Biochemist: The target is a ribosome maturation factor RimP N-terminal domain-containing protein from Mycoplasmatota: MDYKKMLIDHFGNVIISAKLTNSFGNTFEVVVNYTDLNDVEDISRKISDFLDTQEWFNDEYTLEVLSKGEDLEIRFEQIGDFINNDVKVTFSKSFNGNEFIIAKILENLNDEIKFLWNQKGNIRKILIPKSEIKKIEKYIKF

The starting minibinder is: SPVDWEEVFKNPPKGFRNGEFTPEEILRILRKAKEHLERRGRTGAMPLRARRNKKDPNKIFVSFYSPIPGGFRRPVLPVDLRSPSERNQ

A model of the two together, with the target as the first chain:
Amino acid sequence: MDYKKMLIDHFGNVIISAKLTNSFGNTFEVVVNYTDLNDVEDISRKISDFLDTQEWFNDEYTLEVLSKGEDLEIRFEQIGDFINNDVKVTFSKSFNGNEFIIAKILENLNDEIKFLWNQKGNIRKILIPKSEIKKIEKYIKF
Amino acid sequence: SPVDWEEVFKNPPKGFRNGEFTPEEILRILRKAKEHLERRGRTGAMPLRARRNKKDPNKIFVSFYSPIPGGFRRPVLPVDLRSPSERNQ
Repeated sequence: MDYKKMLIDHFGNVIISAKLTNSFGNTFEVVVNYTDLNDVEDISRKISDFLDTQEWFNDEYTLEVLSKGEDLEIRFEQIGDFINNDVKVTFSKSFNGNEFIIAKILENLNDEIKFLWNQKGNIRKILIPKSEIKKIEKYIKF
Repeated sequence: SPVDWEEVFKNPPKGFRNGEFTPEEILRILRKAKEHLERRGRTGAMPLRARRNKKDPNKIFVSFYSPIPGGFRRPVLPVDLRSPSERNQ
């Protein structure tokens, strides 16, 4: 059975891939073209409901739905999408003795980025040249 | 790096303590998720939250943060709290 075609016929091109693995328990793995957790959860519910109508999918199978992979790095041209988000800024050299900081993006300028930085309770607005930034990454807090 | 499941069971993430689940249910959900992730070799997938399905309250959708090279993914795993015999009644 072409599982990808079956799911695309029902859900459209949000379905990137679908495969059945039989190694250590039957897992039906579906990759979807969403990155937001609420969207992934919503489509997971719909896929689960659809699979419940399928004769081949029974209690021996486990569904696993995965978002597409996300790059952690935020490119300079993407900064506008992350205004007011906390990010990890890694410096080409150090900044005030720091190899990196966690800071909120306030403003994207031509040659600089303005951040709100909480230096152990000392909240500062700082302006950092793009030339001094090695990379900016999404900050994942657990 | 592998998730510290001993710590996860001892102190479940906030997304599991949202009023939808008893403490016993939280532990059962986490145990089922851990067993699945271990079979799949996803030792770095960190559990984030669980949501009960409105259509079938025995189905629980468990979400994770899973690192991959250069990035991450968000796996979602449906877990059924009923035993196999309870599901077949």

All structures and outcomes here are computed predictions, with no affinity measurements behind them.

What happens with Arg49→Tyr/Gly70→Val in the binder?

Structural biologist: It ranks far worse than the starting design, which remains the parent. Arg49, on the first strand, lies against target Leu37, hydrogen-bonds to Asn38 and forms a salt bridge with Glu41. The binder's loop residue Gly70 makes a backbone hydrogen bond to target Leu72. The variant cannot be placed reliably on the target, so lost charge pairing and a strained loop are only possible explanations.

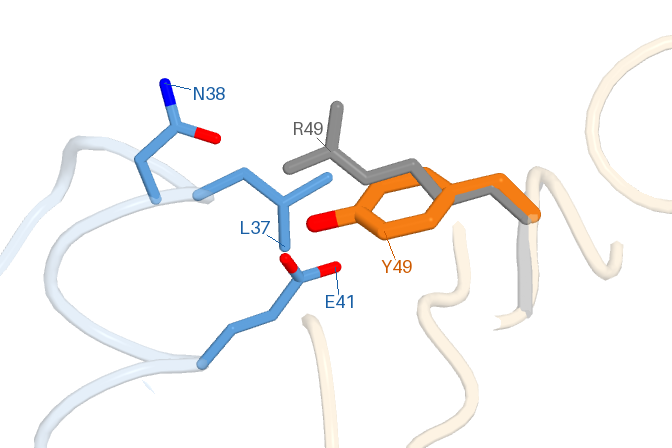
Arg49→Tyr, with the variant overlaid on the parent's pose, showing the old side chain in gray, the new in orange and target Leu37, Asn38 and Glu41 in blue. Each close-up shows one of several predicted models, with close polar atoms joined by dashes; the text counts only contacts that most of the models share.

Biochemist: What about Arg49→Lys/Arg73→Leu/Pro78→Met?

Structural biologist: Predicted affinity is lower. Lys49 still reaches target Leu37 and Glu41 but loses the hydrogen bond to Asn38, suggesting that arginine's branched head offers more than charge. On the third strand, position 73 stays peripheral, while Met78 gains a backbone hydrogen bond to target Leu63.

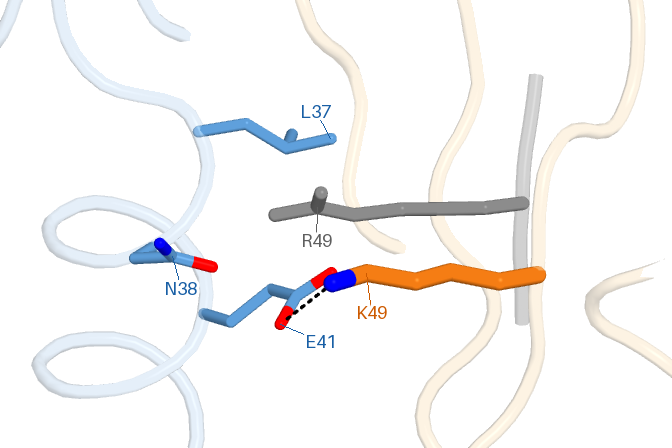
Arg49→Lys beside target Leu37, Asn38 and Glu41.

Biochemist: And Arg42→Val/Leu48→Met/Arg74→Asn?

Structural biologist: That ranks below the parent. Valine gives up the salt bridges from loop residue Arg42 to target Glu29 and Glu64. Asn74 stays against target Leu37 but loses the links to Glu70 and Thr35, and position 48 only grazes the target either way. Leaving those acidic groups with fewer partners probably contributes.

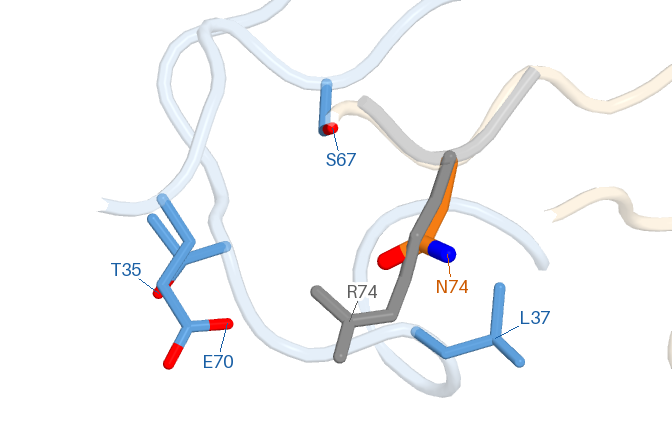
Arg74→Asn with target Thr35, Leu37, Ser67 and Glu70.

Biochemist: How does His36→Trp/Pro75→Phe/Arg87→Lys fare?

Structural biologist: It ranks about the same, so the parent stays. On the second helix, Trp36 keeps touching target Thr62 and trades histidine's hydrogen bond to Glu64 for packing. Phe75 covers target Leu66 as proline does, and Lys87 preserves the salt bridge to target Asp59. Each replacement seems to do much the same job as the original.

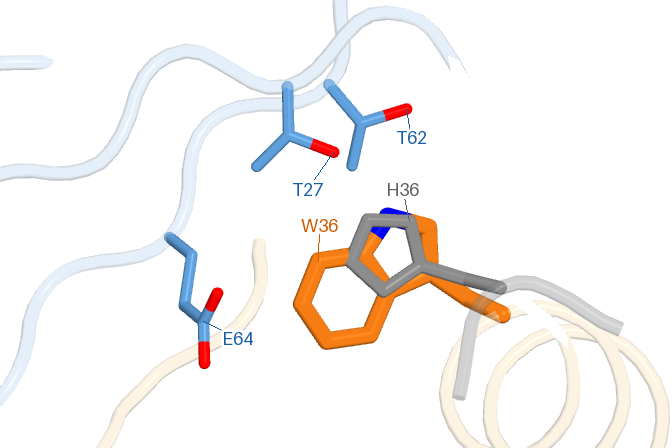
His36→Trp near target Thr27, Thr62 and Glu64.

Biochemist: What does Arg73→Leu/Arg74→Leu/Pro78→Glu do?

Structural biologist: It ranks better and becomes the parent. All three swaps sit on the third strand, which runs alongside a target strand. Leu74 gives up the salt bridge to target Glu70 but nestles against Asp36, Leu37 and Ser67, while Leu73 remains marginal. Glu78 has the backbone NH that proline lacks, and it hydrogen-bonds to the backbone of target Leu63 as well as to Ser48. Extended strand pairing plausibly helps, although Met78 makes that backbone bond in a lower-ranked variant.

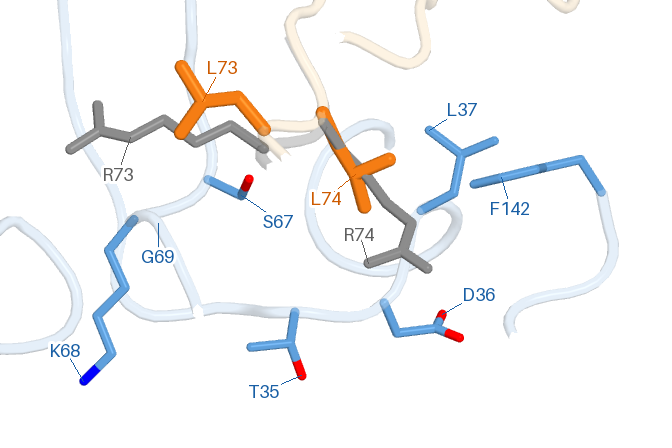
Arg73→Leu/Arg74→Leu among target Asp36, Leu37, Ser67 and their neighbors.

Biochemist: From that parent, what about Arg40→Met/Arg51→Tyr/Lys55→Leu?

Structural biologist: These swaps are expected to reduce affinity. Arg40, on the second helix, bridges target Glu29 and Glu64, which methionine merely brushes. Tyr51 replaces a salt bridge to target Glu41 with packing and a hydrogen bond to its backbone, and Leu55 touches target Asp49 without pairing its charge. Each swap removes a positive partner for an acid, so I can't single one out.

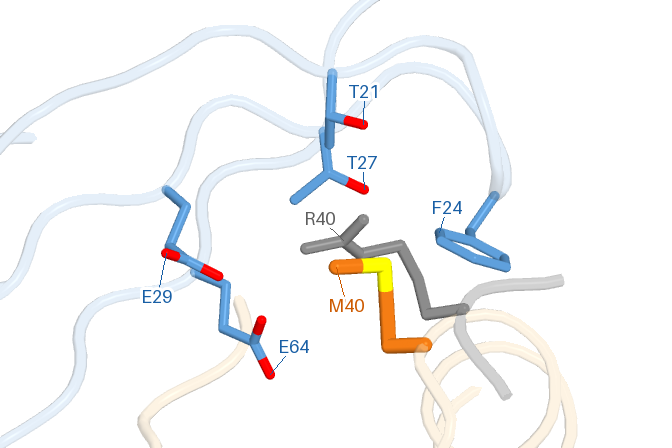
Arg40→Met facing target Phe24, Thr27, Glu29 and Glu64.

Biochemist: And Tyr65→Trp/Leu77→Met?

Structural biologist: By the model, it is less likely to bind. Trp65, on the second strand, meets target Phe142 just as tyrosine does. Met77 largely loses leucine's contact with target Thr62, and binder Leu74 lets go of target Asp36 and Ser67. The cost may lie in a loosened third strand.

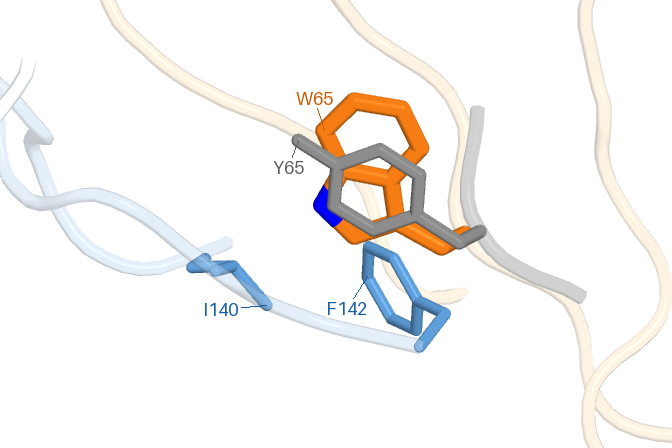
Tyr65→Trp beside target Ile140 and Phe142.

Biochemist: Where does Leu48→Met/Arg49→Val/Arg51→Lys land?

Structural biologist: It ranks far lower. Among these first-strand swaps, Lys51 keeps the salt bridge to target Glu41, but Met48 loses the contact this parent makes with target Phe142. Val49 has no lasting contact at all. It is probably too short and nonpolar to replace arginine against target Leu37, Asn38 and Glu41.

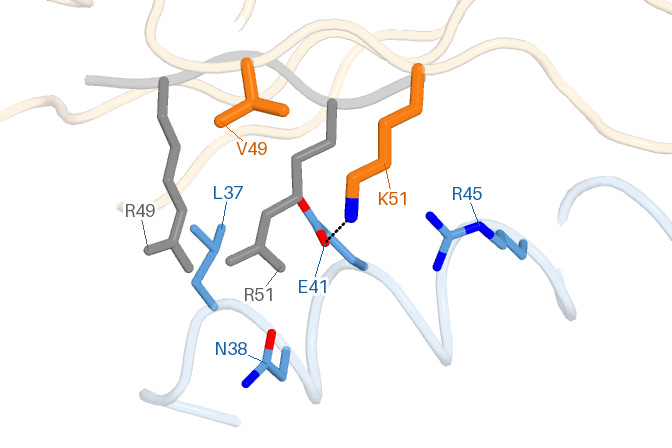
Arg49→Val/Arg51→Lys with target Leu37, Asn38, Glu41 and Arg45.

Biochemist: What comes of Gly71→Trp/Pro75→Tyr?

Structural biologist: Predicted affinity is essentially unchanged, and neither swap is kept. Trp71 spreads over target Gly69, Glu70 and Asp71, a loop that glycine hardly reaches, and Tyr75 maintains the contact with target Leu66. Losses elsewhere, such as binder Phe72's packing against target Glu70, may offset the added surface.

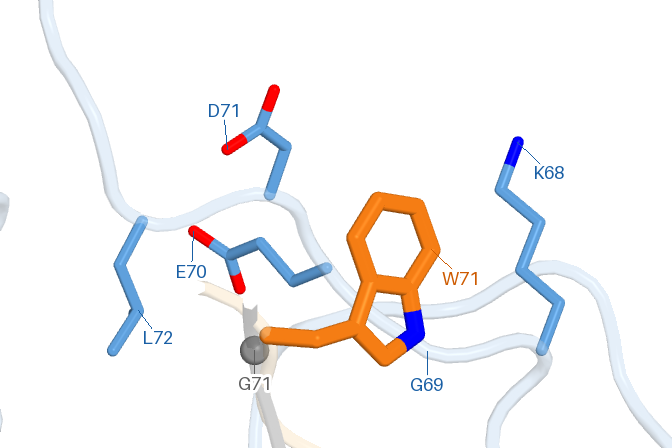
Gly71→Trp along the target loop from Lys68 to Leu72.

Biochemist: How about His36→Ile/Arg87→Gly?

Structural biologist: That variant ranks far worse. His36 rests against target Thr27 and Thr62 and hydrogen-bonds to Glu64, whereas isoleucine only skims Thr62. On the third helix, Gly87 loses arginine's salt bridge to target Asp59 and might also destabilize the helix. Either swap could drive the drop.

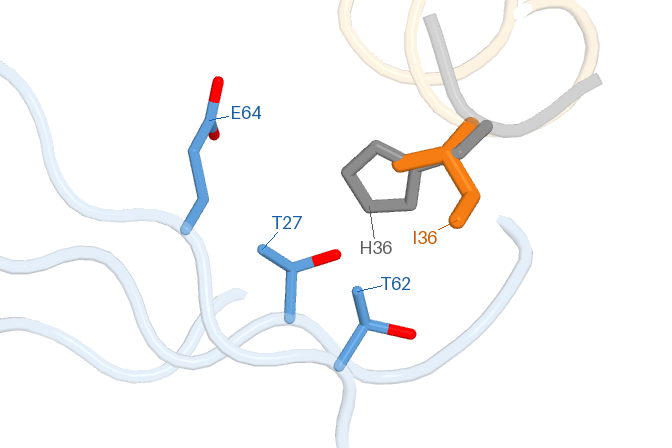
His36→Ile near target Thr27, Thr62 and Glu64.

Biochemist: And His36→Gln/Ser63→Tyr?

Structural biologist: Predicted affinity is much lower. Gln36 makes no persistent contact despite being polar. Since tryptophan is tolerated there and isoleucine accompanies a drop, a flat ring may be what matters. On the second strand, Tyr63 still touches target Leu37 and Glu41 but lacks serine's hydrogen bond to Glu41. Binder Arg40 also loses its bridge to target Glu29.

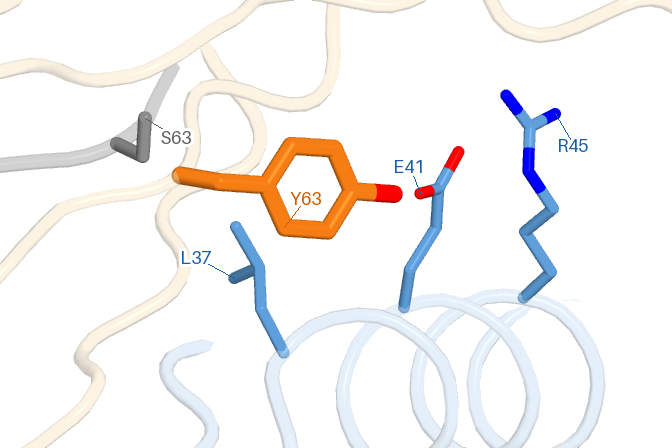
Ser63→Tyr with target Leu37, Glu41 and Arg45.

Biochemist: What happens with Leu74→Asn/Leu77→Ile/Glu78→Asp?

Structural biologist: It ranks lower, and the binder shifts on the target. Position 74 leaves target Asp36, Leu37 and Ser67 to hydrogen-bond with Ser44 and the backbone of Val65. Ile77 loses target Thr62, and Asp78 loses the bonds to target Ser48 and Leu63. The third strand appears to slip out of register, even though two of the swaps look conservative.

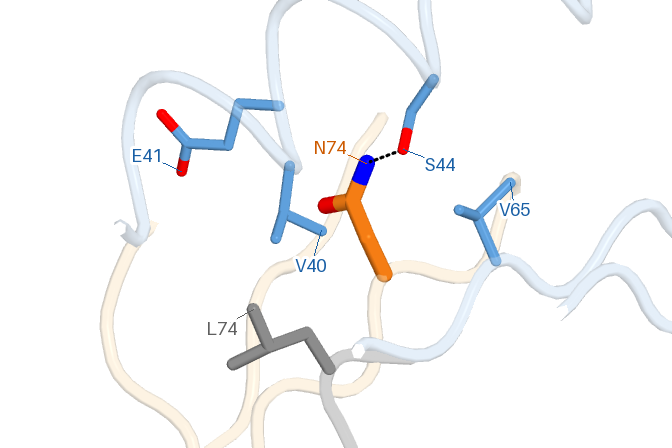
Leu74→Asn, with the parent overlaid on the new pose, near target Val40, Glu41, Ser44 and Val65.

Biochemist: What about Pro13→Ser/Tyr65→Trp?

Structural biologist: This pair is expected to enhance affinity, and it becomes the parent. Trp65 reaches target Ile140 as well as Phe142, a hydrophobic patch suited to a broad ring. Ser13, in a loop, just grazes target Phe142, where proline has no stable contact. The same tryptophan ranks worse alongside Met77, so its effect may depend on context, or Ser13 may supply the gain.

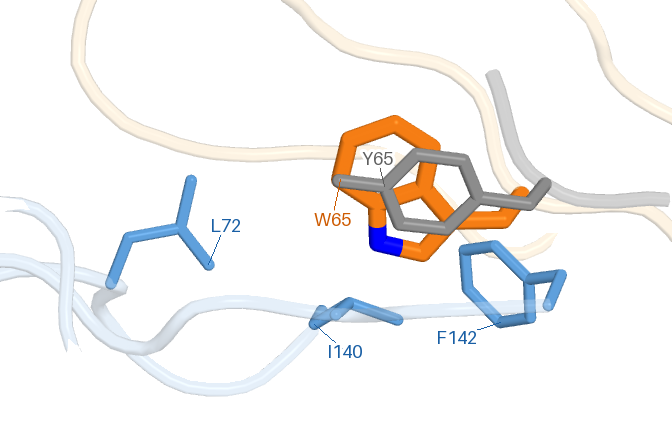
Tyr65→Trp with target Leu72, Ile140 and Phe142.

Biochemist: How does Arg49→Leu/Arg82→Asn/Arg87→Trp compare?

Structural biologist: It is far less likely to bind, by the model. Leu49 loses the polar bonds to target Asn38 and Glu41 and scarcely reaches Leu37. Loop residue Arg82 forms a salt bridge with target Asp59 and Arg87 leans on the same residue, but neither replacement engages it. Losing arginines at two separate acidic sites is the likely cause.

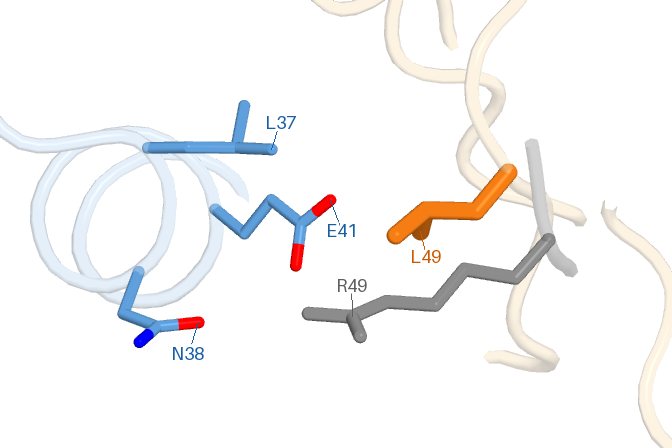
Arg49→Leu beside target Leu37, Asn38 and Glu41.

Biochemist: And Arg40→Tyr/Ser63→His/Leu74→Glu?

Structural biologist: It ranks far worse, with no trustworthy binding arrangement, so I can only reason from the parent. The swaps remove the arginine that bridges target Glu29 and Glu64, enlarge the serine that bonds to target Glu41, and put a carboxylate where leucine meets target Leu37. The surrounding acidic surface could well repel that charge.

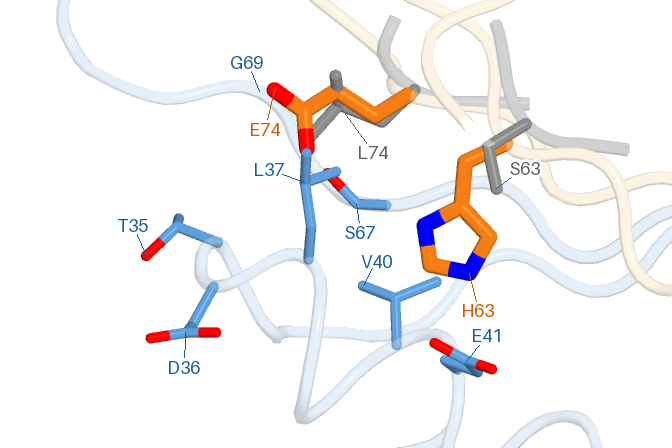
Ser63→His/Leu74→Glu with target Asp36, Leu37, Glu41, Ser67 and nearby residues.

Biochemist: What does Asp56→Asn/Trp65→Tyr/Pro75→Leu do?

Structural biologist: It ranks higher and is carried forward. Leu75 lies against target Glu64 as well as Leu66, and leucine generally suits a strand better than proline. Tyr65 keeps target Phe142 but gives up Ile140, so tryptophan appears dispensable. Loop position 56 has no stable contact before or after, although nearby binder Asn53 gains a hydrogen bond to target Ser48. The contributions can't be separated.

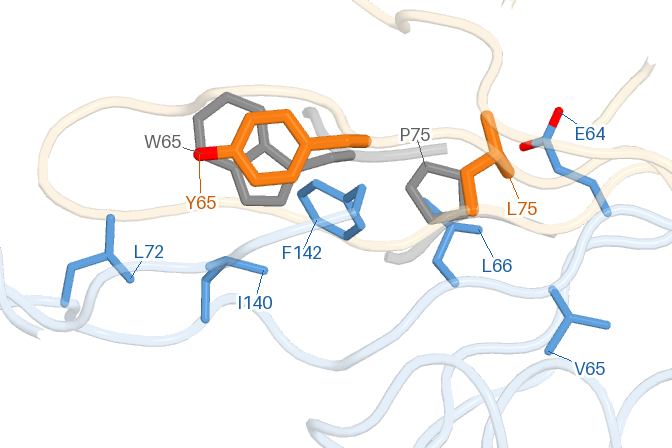
Trp65→Tyr/Pro75→Leu with target Glu64, Leu66, Ile140, Phe142 and their neighbors.

Biochemist: Which design is best overall?

Structural biologist: That last variant, which ranks far better than the start and has a confidently predicted interface. It carries Pro13→Ser/Asp56→Asn/Arg73→Leu/Arg74→Leu/Pro75→Leu/Pro78→Glu.

Its sequence is: SPVDWEEVFKNPSKGFRNGEFTPEEILRILRKAKEHLERRGRTGAMPLRARRNKKNPNKIFVSFYSPIPGGFLLLVLEVDLRSPSERNQ

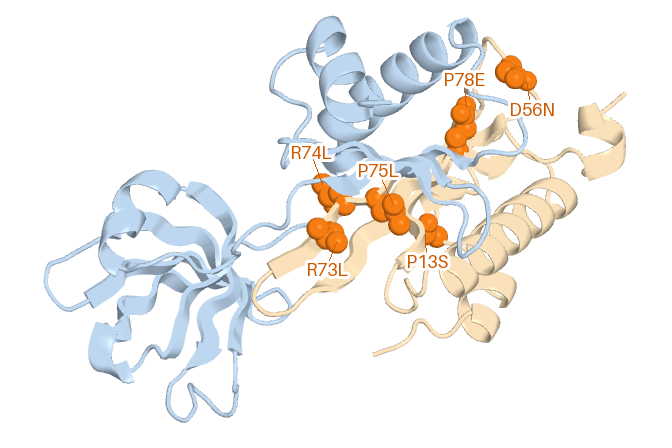
The final complex, with the target in pale blue, the binder in pale orange and side chains that differ from the start as orange spheres.

Biochemist: So what does this target want from a binder?

Structural biologist: The swaps come in groups, so preferences at single positions are inferences. The predictions favor a binder segment from Gly70 to Glu78 whose backbone pairs with target Leu72, Glu70, Ser67, Val65 and Leu63. Its side chains are mostly hydrophobic: Phe72, Val76 and leucines at 73, 74, 75 and 77, followed by Glu78 reaching target Ser48.

Around that strand, they favor positive side chains facing the target's acids: Arg40 and Arg42 for target Glu29 and Glu64, Arg49 for target Glu41 and neighboring Asn38, Lys55 for target Asp49, and basic residues at 82 and 87 near target Asp59. They also favor a ring at binder position 36, a small hydrogen-bonding residue at 63, and Leu48 plus an aromatic at 65 against target Phe142.

The changes they disfavor are replacing Arg49, even with lysine, stripping the other charge pairs around the strand, adding bulk at 63, and putting asparagine or glutamate at 74.